User: How can a nanobody cover a largely helical site where charged side chains, which are costly to take out of water, lie among greasy ones, which favor burial? The target is an ArsR family transcriptional regulator from the Terrabacteria group, possibly just one domain of it.

Target sequence: MELTEDIQKVSQLYKVLSDPTRLRILLILQRGELNVTAIAEELSMEQSAVSHQLKLLRQNRVVKSQREGKTIFYSLDDDHVIDILTQTFKHISHH

Starting nanobody: EVQLQESGGGLVQAGGSLRLSCAASGRTSSSLFMGWFRQAPGKEREFVAEISWSGRLTYYADSVKGRFTISRDNAKNTVYLQMNSLKPEDTAVYYCAADSIKTFEYAYWGQGTQVTVSS

The predicted pose of the binder on its target:
Amino acid sequence: MELTEDIQKVSQLYKVLSDPTRLRILLILQRGELNVTAIAEELSMEQSAVSHQLKLLRQNRVVKSQREGKTIFYSLDDDHVIDILTQTFKHISHH
Amino acid sequence: EVQLQESGGGLVQAGGSLRLSCAASGRTSSSLFMGWFRQAPGKEREFVAEISWSGRLTYYADSVKGRFTISRDNAKNTVYLQMNSLKPEDTAVYYCAADSIKTFEYAYWGQGTQVTVSS
């Protein structure tokens, strides 16, 4: 993969992570997988709005989905997402 | 920093009930979850239950499912652990804890409250 493509992909990742609502979704997913209903209830959001955010996160490989019976569960795509969030929150803490 | 104070422990007969309380103060907005852990003499501290900031996500250790209920009252900054159908094996010091968004690990701990279940 060429450097120019990598820079564009990294830039797109930061754009996806820049939204406060998407960050809140990612923070609650660090405990484990959740379906749309559970996420919507925790964040006090409409299910359709949460589904839209999850679609964006999945398209950018920040979250992944798995069907279990009739329900779709979402989780963080890999441990690197957690590492990025951890370092970012550590950085802004001024400690 | 978050300061945690447990209360409600005591001596109870097997089959009985107790409710533990954990009052939180300080910078509680830095925590996503609060929870309860317990430590029996000679054993390692073990997870009991945790509850999300909104109160809507709850998780339990298998050993307490169906008997214990975690809840919270955000107006009072207090988390509760309702313990029903208590067994002698539940005897332990119970610790309230809160995580830190900086590490996503439980970083703040209360002093603990003793629960003793007699047969």
């Amino acid at each position: 993969m060429e450097l120019t493509e990598d820079i564009q992909k990294v830039s797109q990742l930061y754009k996806v992570l820049s939204d406060p609502t998407r960050l809140r979704i990612l923070l609650i997913l660090q405990r484990g997988e959740l379906n749309v209903t559970a996420i919507a209830e925790e964040l006090s959001m409409e299910q359709s709005a949460v589904s839209h955010q999850l679609k964006l996160l999945r398209q950018n490989r920040v979250v992944k989905s798995q069907r279990e019976g009739k329900t779709i569960f979402y989780s963080l795509d890999d441990d690197h997402v957690i590492d990025i969030l951890t370092q970012t929150f550590k950085h802004i803490s001024h400690h | 920093e978050v300061q945690l104070q447990e209360s409600g422990g005591g001596l109870v007969q097997a089959g009985g009930s107790l409710r533990l309380s954990c009052a939180a103060s300080g910078r509680t907005s830095s925590s996503l979850f609060m929870g309860w852990f317990r430590q029996a003499p000679g054993k390692e501290r073990e997870f009991v239950a945790e509850i999300s900031w909104s109160g809507r996500l709850t998780y339990y250790a298998d050993s307490v499912k169906g008997r214990f209920t975690i809840s919270r009252d955000n107006a009072k900054n207090t988390v509760y652990l309702q313990m029903n159908s208590l067994k002698p094996e539940d005897t332990a010091v119970y610790y309230c804890a809160a995580d830190s968004i900086k590490t996503f690990e439980y970083a703040y701990w209360g002093q603990g409250t003793q629960v003793t279940v007699s047969s």

Advisor: It has to pair the charges it covers while packing against the nonpolar parts. Every structure and binding outcome here is computed, and none is measured. Numbering runs sequentially along each chain rather than by an antibody scheme. Substitutions are always in the binder, and each variant is compared with the template, the best design so far.

At the start, the binder's CDR1 lies against target Leu27 and Arg31. CDR2 reaches Arg31, Leu34, Glu41 and Glu42, while CDR3 meets Arg31 and a patch including Leu27, Ile82, Thr86 and Phe89.

User: Does Ser52Ala/Ser54Lys/Tyr59Phe leave binding unchanged?

Advisor: No, predicted binding goes down. In the template, both CDR2 serines hydrogen-bond to target Glu42, and Tyr59 grazes target Arg31 and Leu34. The variant has no reliable pose. Removing both serine hydroxyls from beside a carboxylate may be costly, but the three changes cannot be separated.

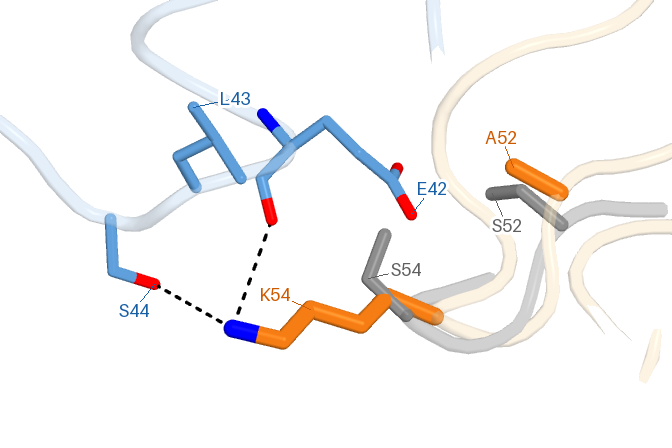
Ser54Lys and Ser52Ala near target Glu42, Leu43 and Ser44, with old side chains gray, new ones orange and target residues blue. Each close-up shows one of several predicted models, with close polar atoms joined by dashes; a bond that most other predictions lack is treated as absent in the text.

User: Would you expect Tyr59Trp/Asp99Tyr/Phe104Met to destabilise the complex?

Advisor: No, the complex is likely stabilised, and this becomes the template. Trp59 packs against target Arg31, which tyrosine only grazed. In CDR3, Tyr99 trades aspartate's salt bridge to Arg31 for packing against it and a hydrogen bond to target Gln30. Met104 keeps target Leu27, Ile82 and Thr86 but releases Gln30 and Leu85, and binder Phe33 now reaches Gln30. Aromatic rings suit arginine's flat, charged end, which may explain the combined gain.

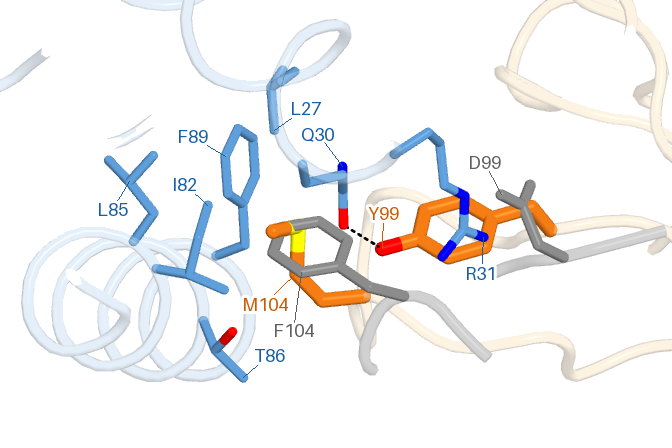
Phe104Met and Asp99Tyr near target Leu27, Gln30, Arg31, Ile82 and Thr86.

User: Should Phe33Leu/Leu57Lys/Thr103Glu be considered a downgrade from the template?

Advisor: Yes, a large predicted downgrade, with no dependable pose. Binder Phe33 rests on target Gln30 and Arg31, Leu57 on Leu34 and Glu42, and Thr103 skims Thr86 and Lys90. Losing a ring beside the arginine or putting a charge against Leu34 could each hurt.

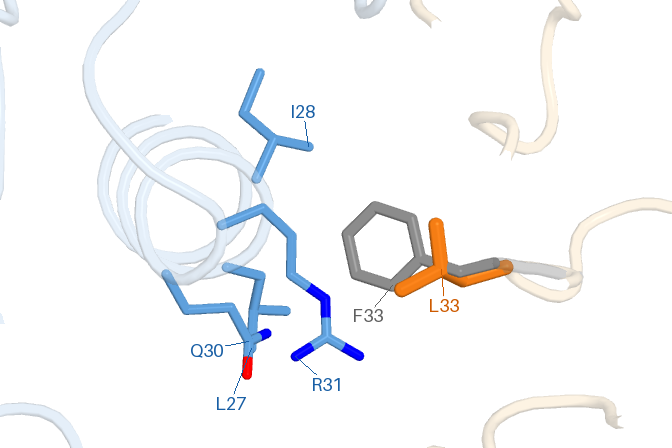
Phe33Leu, laid onto the earlier pose, near target Leu27, Ile28, Gln30 and Arg31.

User: Does Arg56Lys/Leu57Val leave binding unchanged?

Advisor: No, modelled binding weakens. Lys56 lies against target Glu41 as arginine did, but the shorter Val57 only brushes target Leu34, Ala38 and Glu42. Binder Phe33 and Glu50 lose some packing, and Met104 shifts from target Ile82 to Leu85. Valine's limited reach is a plausible cause.

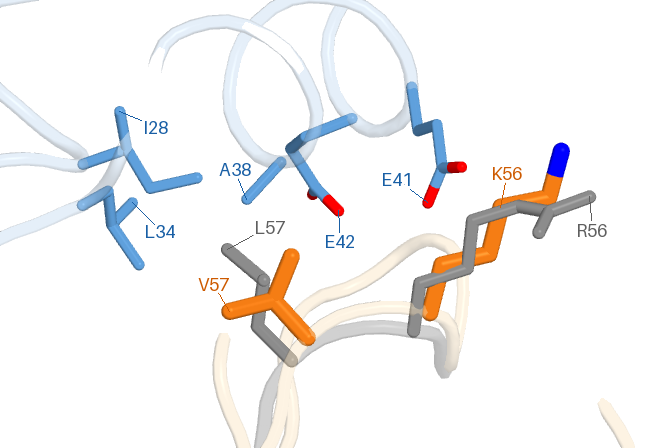
Leu57Val and Arg56Lys near target Leu34, Ala38, Glu41 and Glu42.

User: Would you expect Trp59Tyr/Lys102Leu to destabilise the complex?

Advisor: Yes, it is likely destabilised a great deal, and no clear pose emerges. The template's Trp59 covers target Arg31, and its Lys102 rests against target Ser93. The smaller ring may cover less of the arginine, and leucine may be ill suited beside a polar serine.

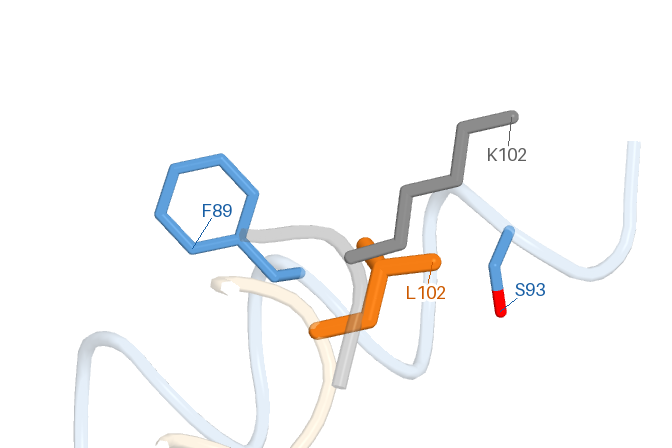
Lys102Leu near target Phe89 and Ser93.

User: Is Ser52Arg/Trp59Met a downgrade?

Advisor: Yes, a steep one in the predictions, which cannot place the binder reliably. Arginine could in principle pair with target Glu42, but it is far bulkier than the serine that bonds there. Methionine also removes a ring from target Arg31.

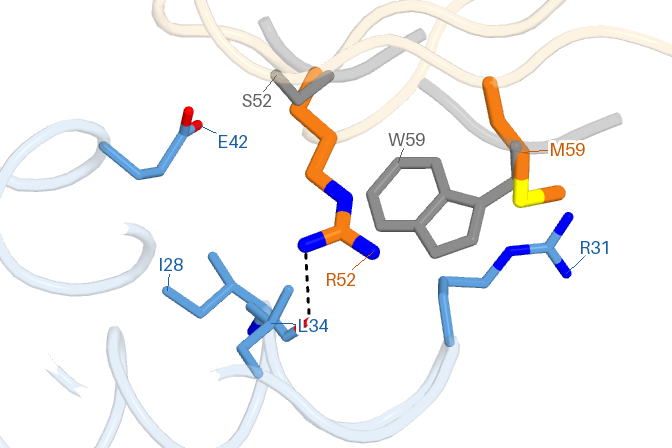
Ser52Arg and Trp59Met near target Ile28, Arg31, Leu34 and Glu42.

User: Does Tyr99Phe/Tyr106Gly leave binding unchanged?

Advisor: No, computed binding falls sharply, and the pose becomes uncertain. Phenylalanine lacks the hydroxyl that lets Tyr99 bond to target Gln30. Binder Tyr106 hardly meets target Arg31, but glycine there could loosen CDR3, so the hydroxyl alone cannot be blamed.

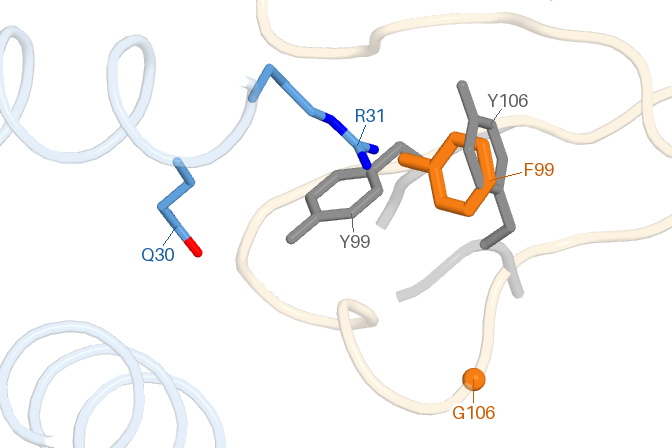
Tyr99Phe and Tyr106Gly near target Gln30 and Arg31.

User: Would you expect Trp59Tyr/Tyr99Asp/Met104Leu to destabilise the complex?

Advisor: Yes, it is likely destabilised. Tyr59 still packs against target Arg31 and Asp99 restores the salt bridge, but binder positions 99 and 33 both lose target Gln30. Leu104 keeps target Leu27 and exchanges Ile82 and Thr86 for Phe89. The recovered charge pair apparently does not repay these changes.

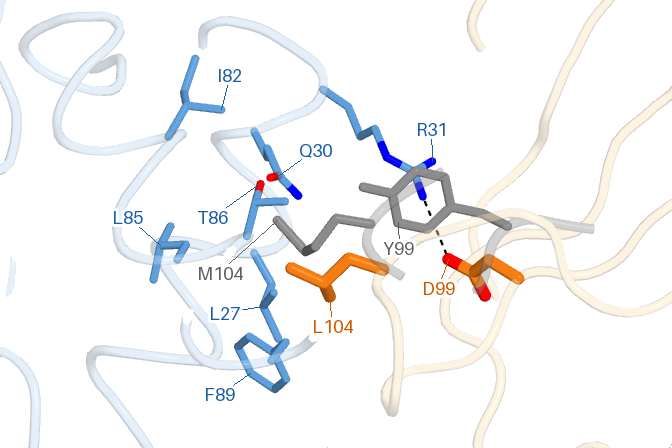
Met104Leu and Tyr99Asp near target Leu27, Gln30, Arg31, Ile82, Thr86 and Phe89.

User: Should Glu50Pro/Ile101Leu/Lys102Leu count as a downgrade?

Advisor: Yes, a major predicted downgrade, without a credible pose. Proline removes Glu50's salt bridge to target Arg31 and may distort the strand leading into CDR2. The leucines also reshape CDR3 where Ile101 meets target Leu27 and Phe89, and Lys102 meets Ser93.

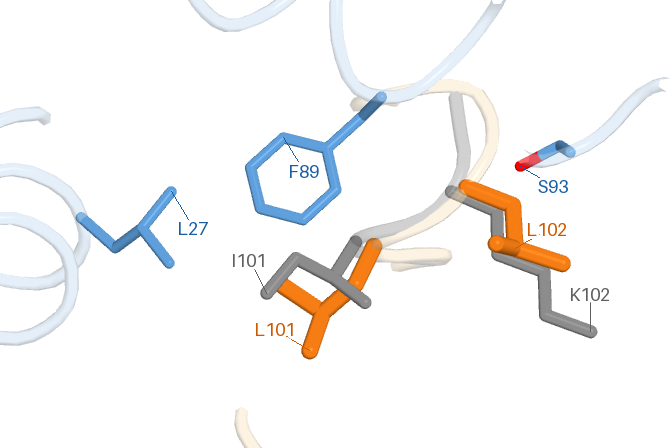
Ile101Leu and Lys102Leu, laid onto the earlier pose, near target Leu27, Phe89 and Ser93.

User: Does Ser52Asn/Thr103Asn leave binding unchanged?

Advisor: No, predicted binding drops steeply, with no settled pose. Thr103 only skims target Thr86 and Lys90, whereas Ser52 bonds to target Glu42. Asparagine can donate hydrogen bonds too, so this position may need serine's exact size and geometry.

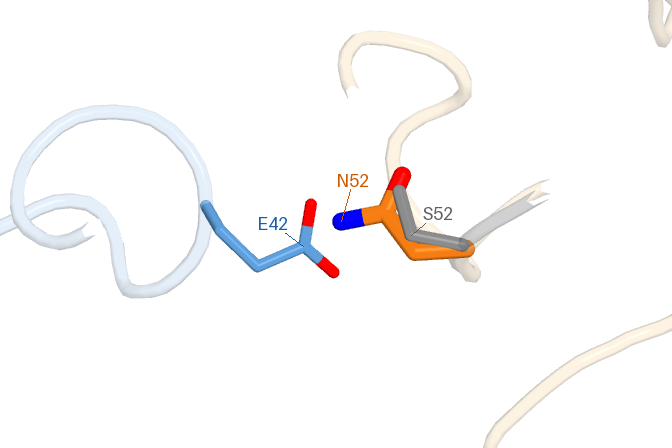
Ser52Asn, laid onto the earlier pose, beside target Glu42.

User: Would you expect Glu50Gln/Tyr99His/Met104Ser to destabilise the complex?

Advisor: Yes, it is likely less stable. Gln50 reduces the salt bridge with target Arg31 to a hydrogen bond. His99 stays against Arg31 but loses target Gln30. Ser104 bonds to Gln30 instead, abandoning Leu27, Ile82 and Thr86. Binder Trp59 leaves Arg31, and Phe33 moves from Gln30 to Ile28. The new polar contacts seem a poor exchange for charge pairing and burial.

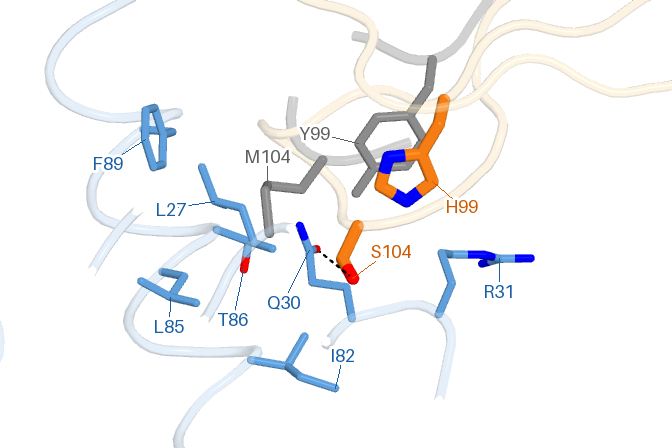
Met104Ser and Tyr99His near target Leu27, Gln30, Arg31, Ile82 and Thr86.

User: Is Ser54Thr/Leu57Gln/Thr103Ser a downgrade?

Advisor: Yes, a large one as modelled, and the binder's placement is unresolved. Threonine adds a branch where Ser54 bonds to target Glu42, and glutamine puts a polar group where Leu57 meets target Leu34. Either seems likelier to matter than trimming the peripheral Thr103.

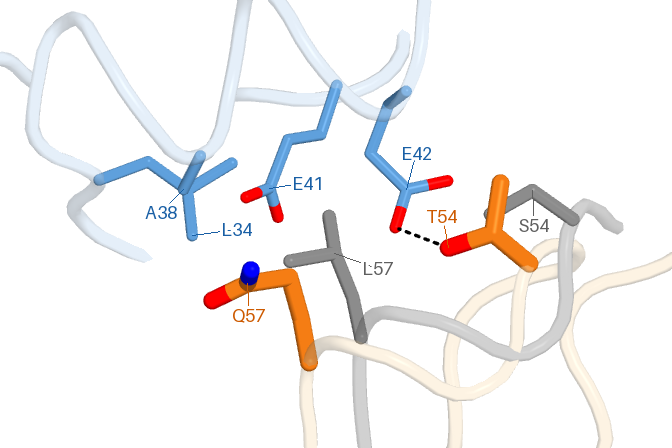
Leu57Gln and Ser54Thr near target Leu34, Ala38, Glu41 and Glu42.

User: Does Arg56Ser/Thr103Ser leave binding unchanged?

Advisor: No, predicted binding goes up, and both substitutions enter the template. Ser56 keeps arginine's packing against target Glu41 and adds a hydrogen bond to Glu42. Ser103 skims target Thr86 and Lys90 just as threonine did. The added bond is the likelier explanation, suggesting that a well-placed hydroxyl can serve this acidic spot better than a long cation.

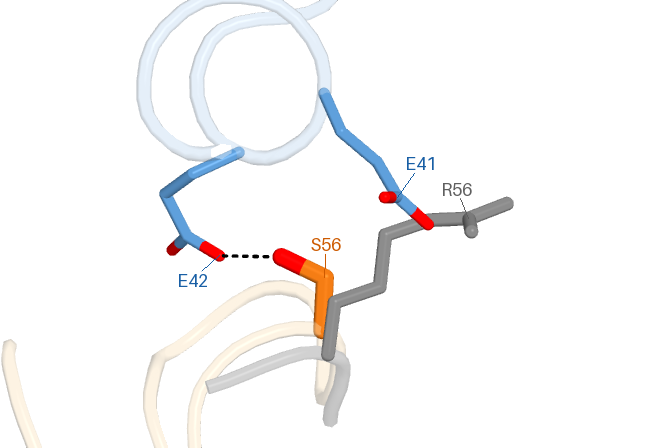
Arg56Ser beside target Glu41 and Glu42.

User: Would you expect Ser54Arg/Ser56Asp to destabilise the complex?

Advisor: Yes, it is likely much less stable, and no trustworthy pose remains. Both serines bond to target Glu42 in the template. Aspartate brings negative charge toward Glu41 and Glu42, and the bulky arginine evidently does not offset the likely repulsion.

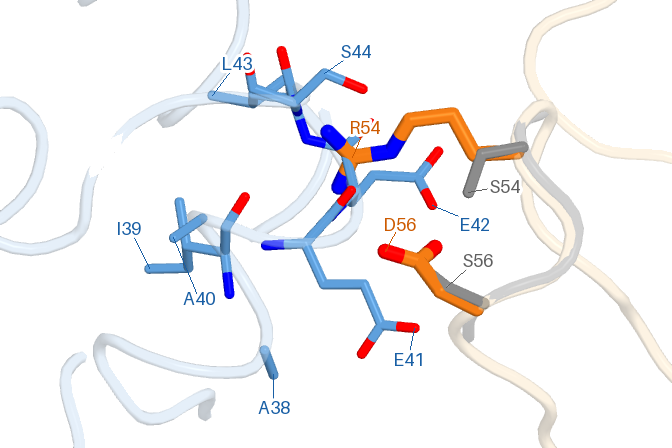
Ser54Arg and Ser56Asp, laid onto the earlier pose, near target Glu41, Glu42 and Ser44.

User: Should Ser54Glu/Tyr99Val be considered a downgrade?

Advisor: Yes, a predicted downgrade. Glu54 keeps its backbone hydrogen bond to target Glu42 but replaces the hydroxyl's bond with packing between like-charged residues. Val99 loses target Gln30 and scarcely reaches Arg31. Binder Ser56 gains a backbone bond to Glu42, apparently too little to compensate.

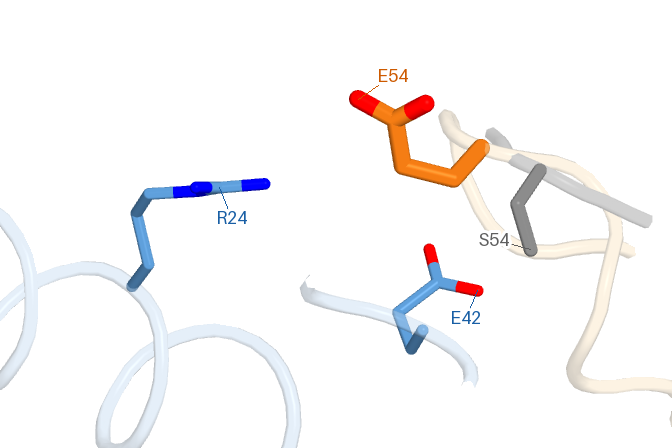
Ser54Glu near target Arg24 and Glu42.

User: Does Phe33Glu/Glu50Ser/Trp59Tyr leave binding unchanged?

Advisor: No, computed binding falls a long way, with no convincing pose. All three template residues pack against target Arg31, and Glu50 also pairs with its charge. An acid at position 33 apparently cannot replace that arrangement.

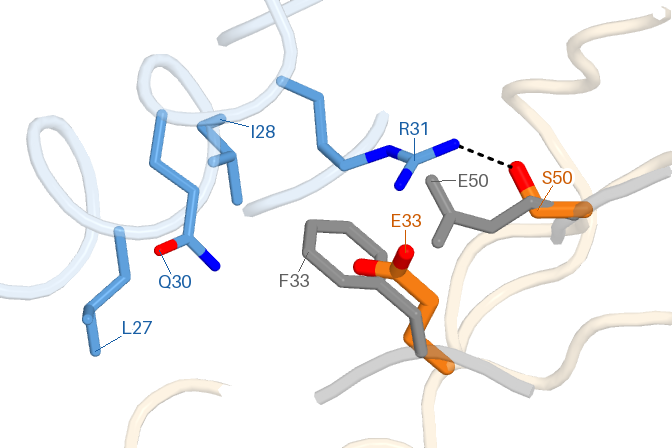
Phe33Glu and Glu50Ser near target Leu27, Ile28, Gln30 and Arg31.

User: Would you expect Trp53Tyr/Lys102Ile to destabilise the complex?

Advisor: Yes, it is likely destabilised. Tyr53 makes a backbone hydrogen bond to target Glu42, which tryptophan only grazed, and Ile102 rests against target Ser93 as lysine did. These contacts do not explain the decline.

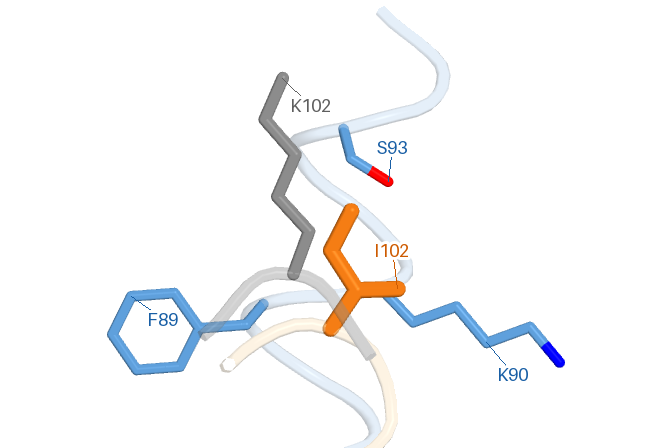
Lys102Ile near target Phe89, Lys90 and Ser93.

User: Is Ser31Thr/Ser54Lys a downgrade?

Advisor: No, a predicted upgrade, and it becomes the template. Binder position 31, in CDR1, makes no lasting contact either way. Lys54 gives up the hydroxyl's bond to target Glu42 but keeps the backbone one, packs along Glu42, and bonds to target Ser44 and the backbone of Glu41. Binder Ser56 adds a backbone bond to Glu42, Leu57 reaches target Ala38, and Ile101 reaches Leu27.

Lysine's reach and charge plausibly suit this acidic edge. Its earlier poor showing came on a different template, alongside Ser52Ala and Tyr59Phe, so context seems to matter.

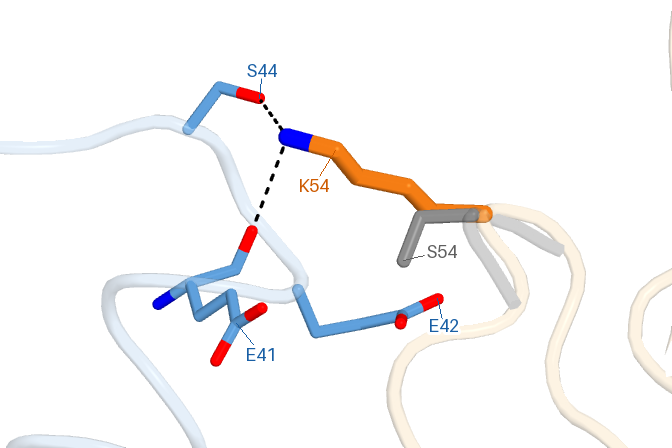
Ser54Lys near target Glu41, Glu42 and Ser44.

User: Does Trp53Tyr/Lys102Val/Met104Phe leave binding unchanged?

Advisor: No, modelled binding drops greatly. Tyr53 again makes a backbone bond to target Glu42, and Val102, like lysine, only brushes the region around target Ser93. Phe104 adds target Gln30 and Leu85 to methionine's Leu27 and Thr86, and binder Tyr99 now packs against Gln30. However, binder Glu50 loses packing with Arg31, and Ile101 with Leu27. The ring may displace its neighbors, though the contacts hardly account for so large a fall.

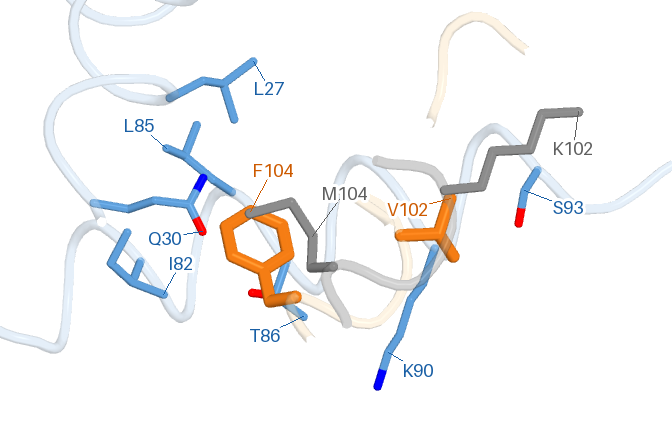
Met104Phe and Lys102Val near target Leu27, Gln30, Leu85, Thr86, Lys90 and Ser93.

User: Which design comes out best, and what does this target want?

Advisor: The best carries Ser31Thr/Tyr59Trp/Ser54Lys/Arg56Ser/Asp99Tyr/Thr103Ser/Phe104Met. It is predicted to bind far better than the start, with moderate confidence in the interface.

Final sequence: EVQLQESGGGLVQAGGSLRLSCAASGRTSSTLFMGWFRQAPGKEREFVAEISWKGSLTWYADSVKGRFTISRDNAKNTVYLQMNSLKPEDTAVYYCAAYSIKSMEYAYWGQGTQVTVSS

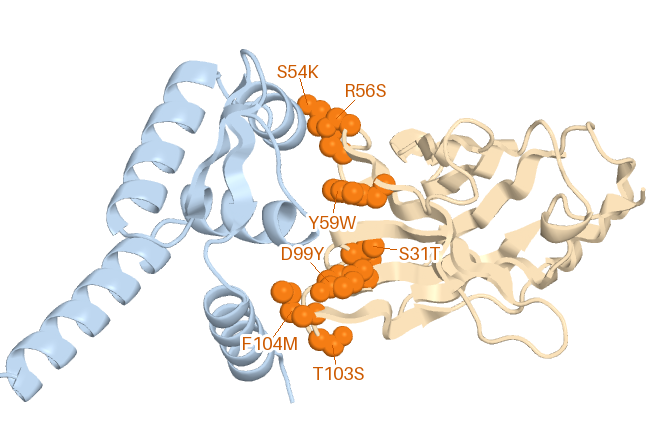
The whole final complex, with the target pale blue, the binder pale orange and side chains that differ from the start as orange spheres.

Because substitutions came in groups, preferences at single positions are inferences. Around target Arg31, the predictions favor one acid, Glu50, with the aromatic Phe33, Trp59 and Tyr99, the last also bonding to target Gln30. At target Glu41 and Glu42, they favor small hydroxyls at binder positions 52 and 56, and lysine at 54 while Ser52 is kept. They favor nonpolar side chains for the greasy patches: Leu57 against target Ile28, Leu34 and Ala38, Leu32 and Ile101 against Leu27, Ile101 also against Phe89, and flexible Met104 against Leu27 and Thr86.

They disfavor replacing Ser52 or Glu50, acids at 54 or 56, shorter or polar residues at 57, aliphatic replacements for Lys102, and stripping the rings from around target Arg31.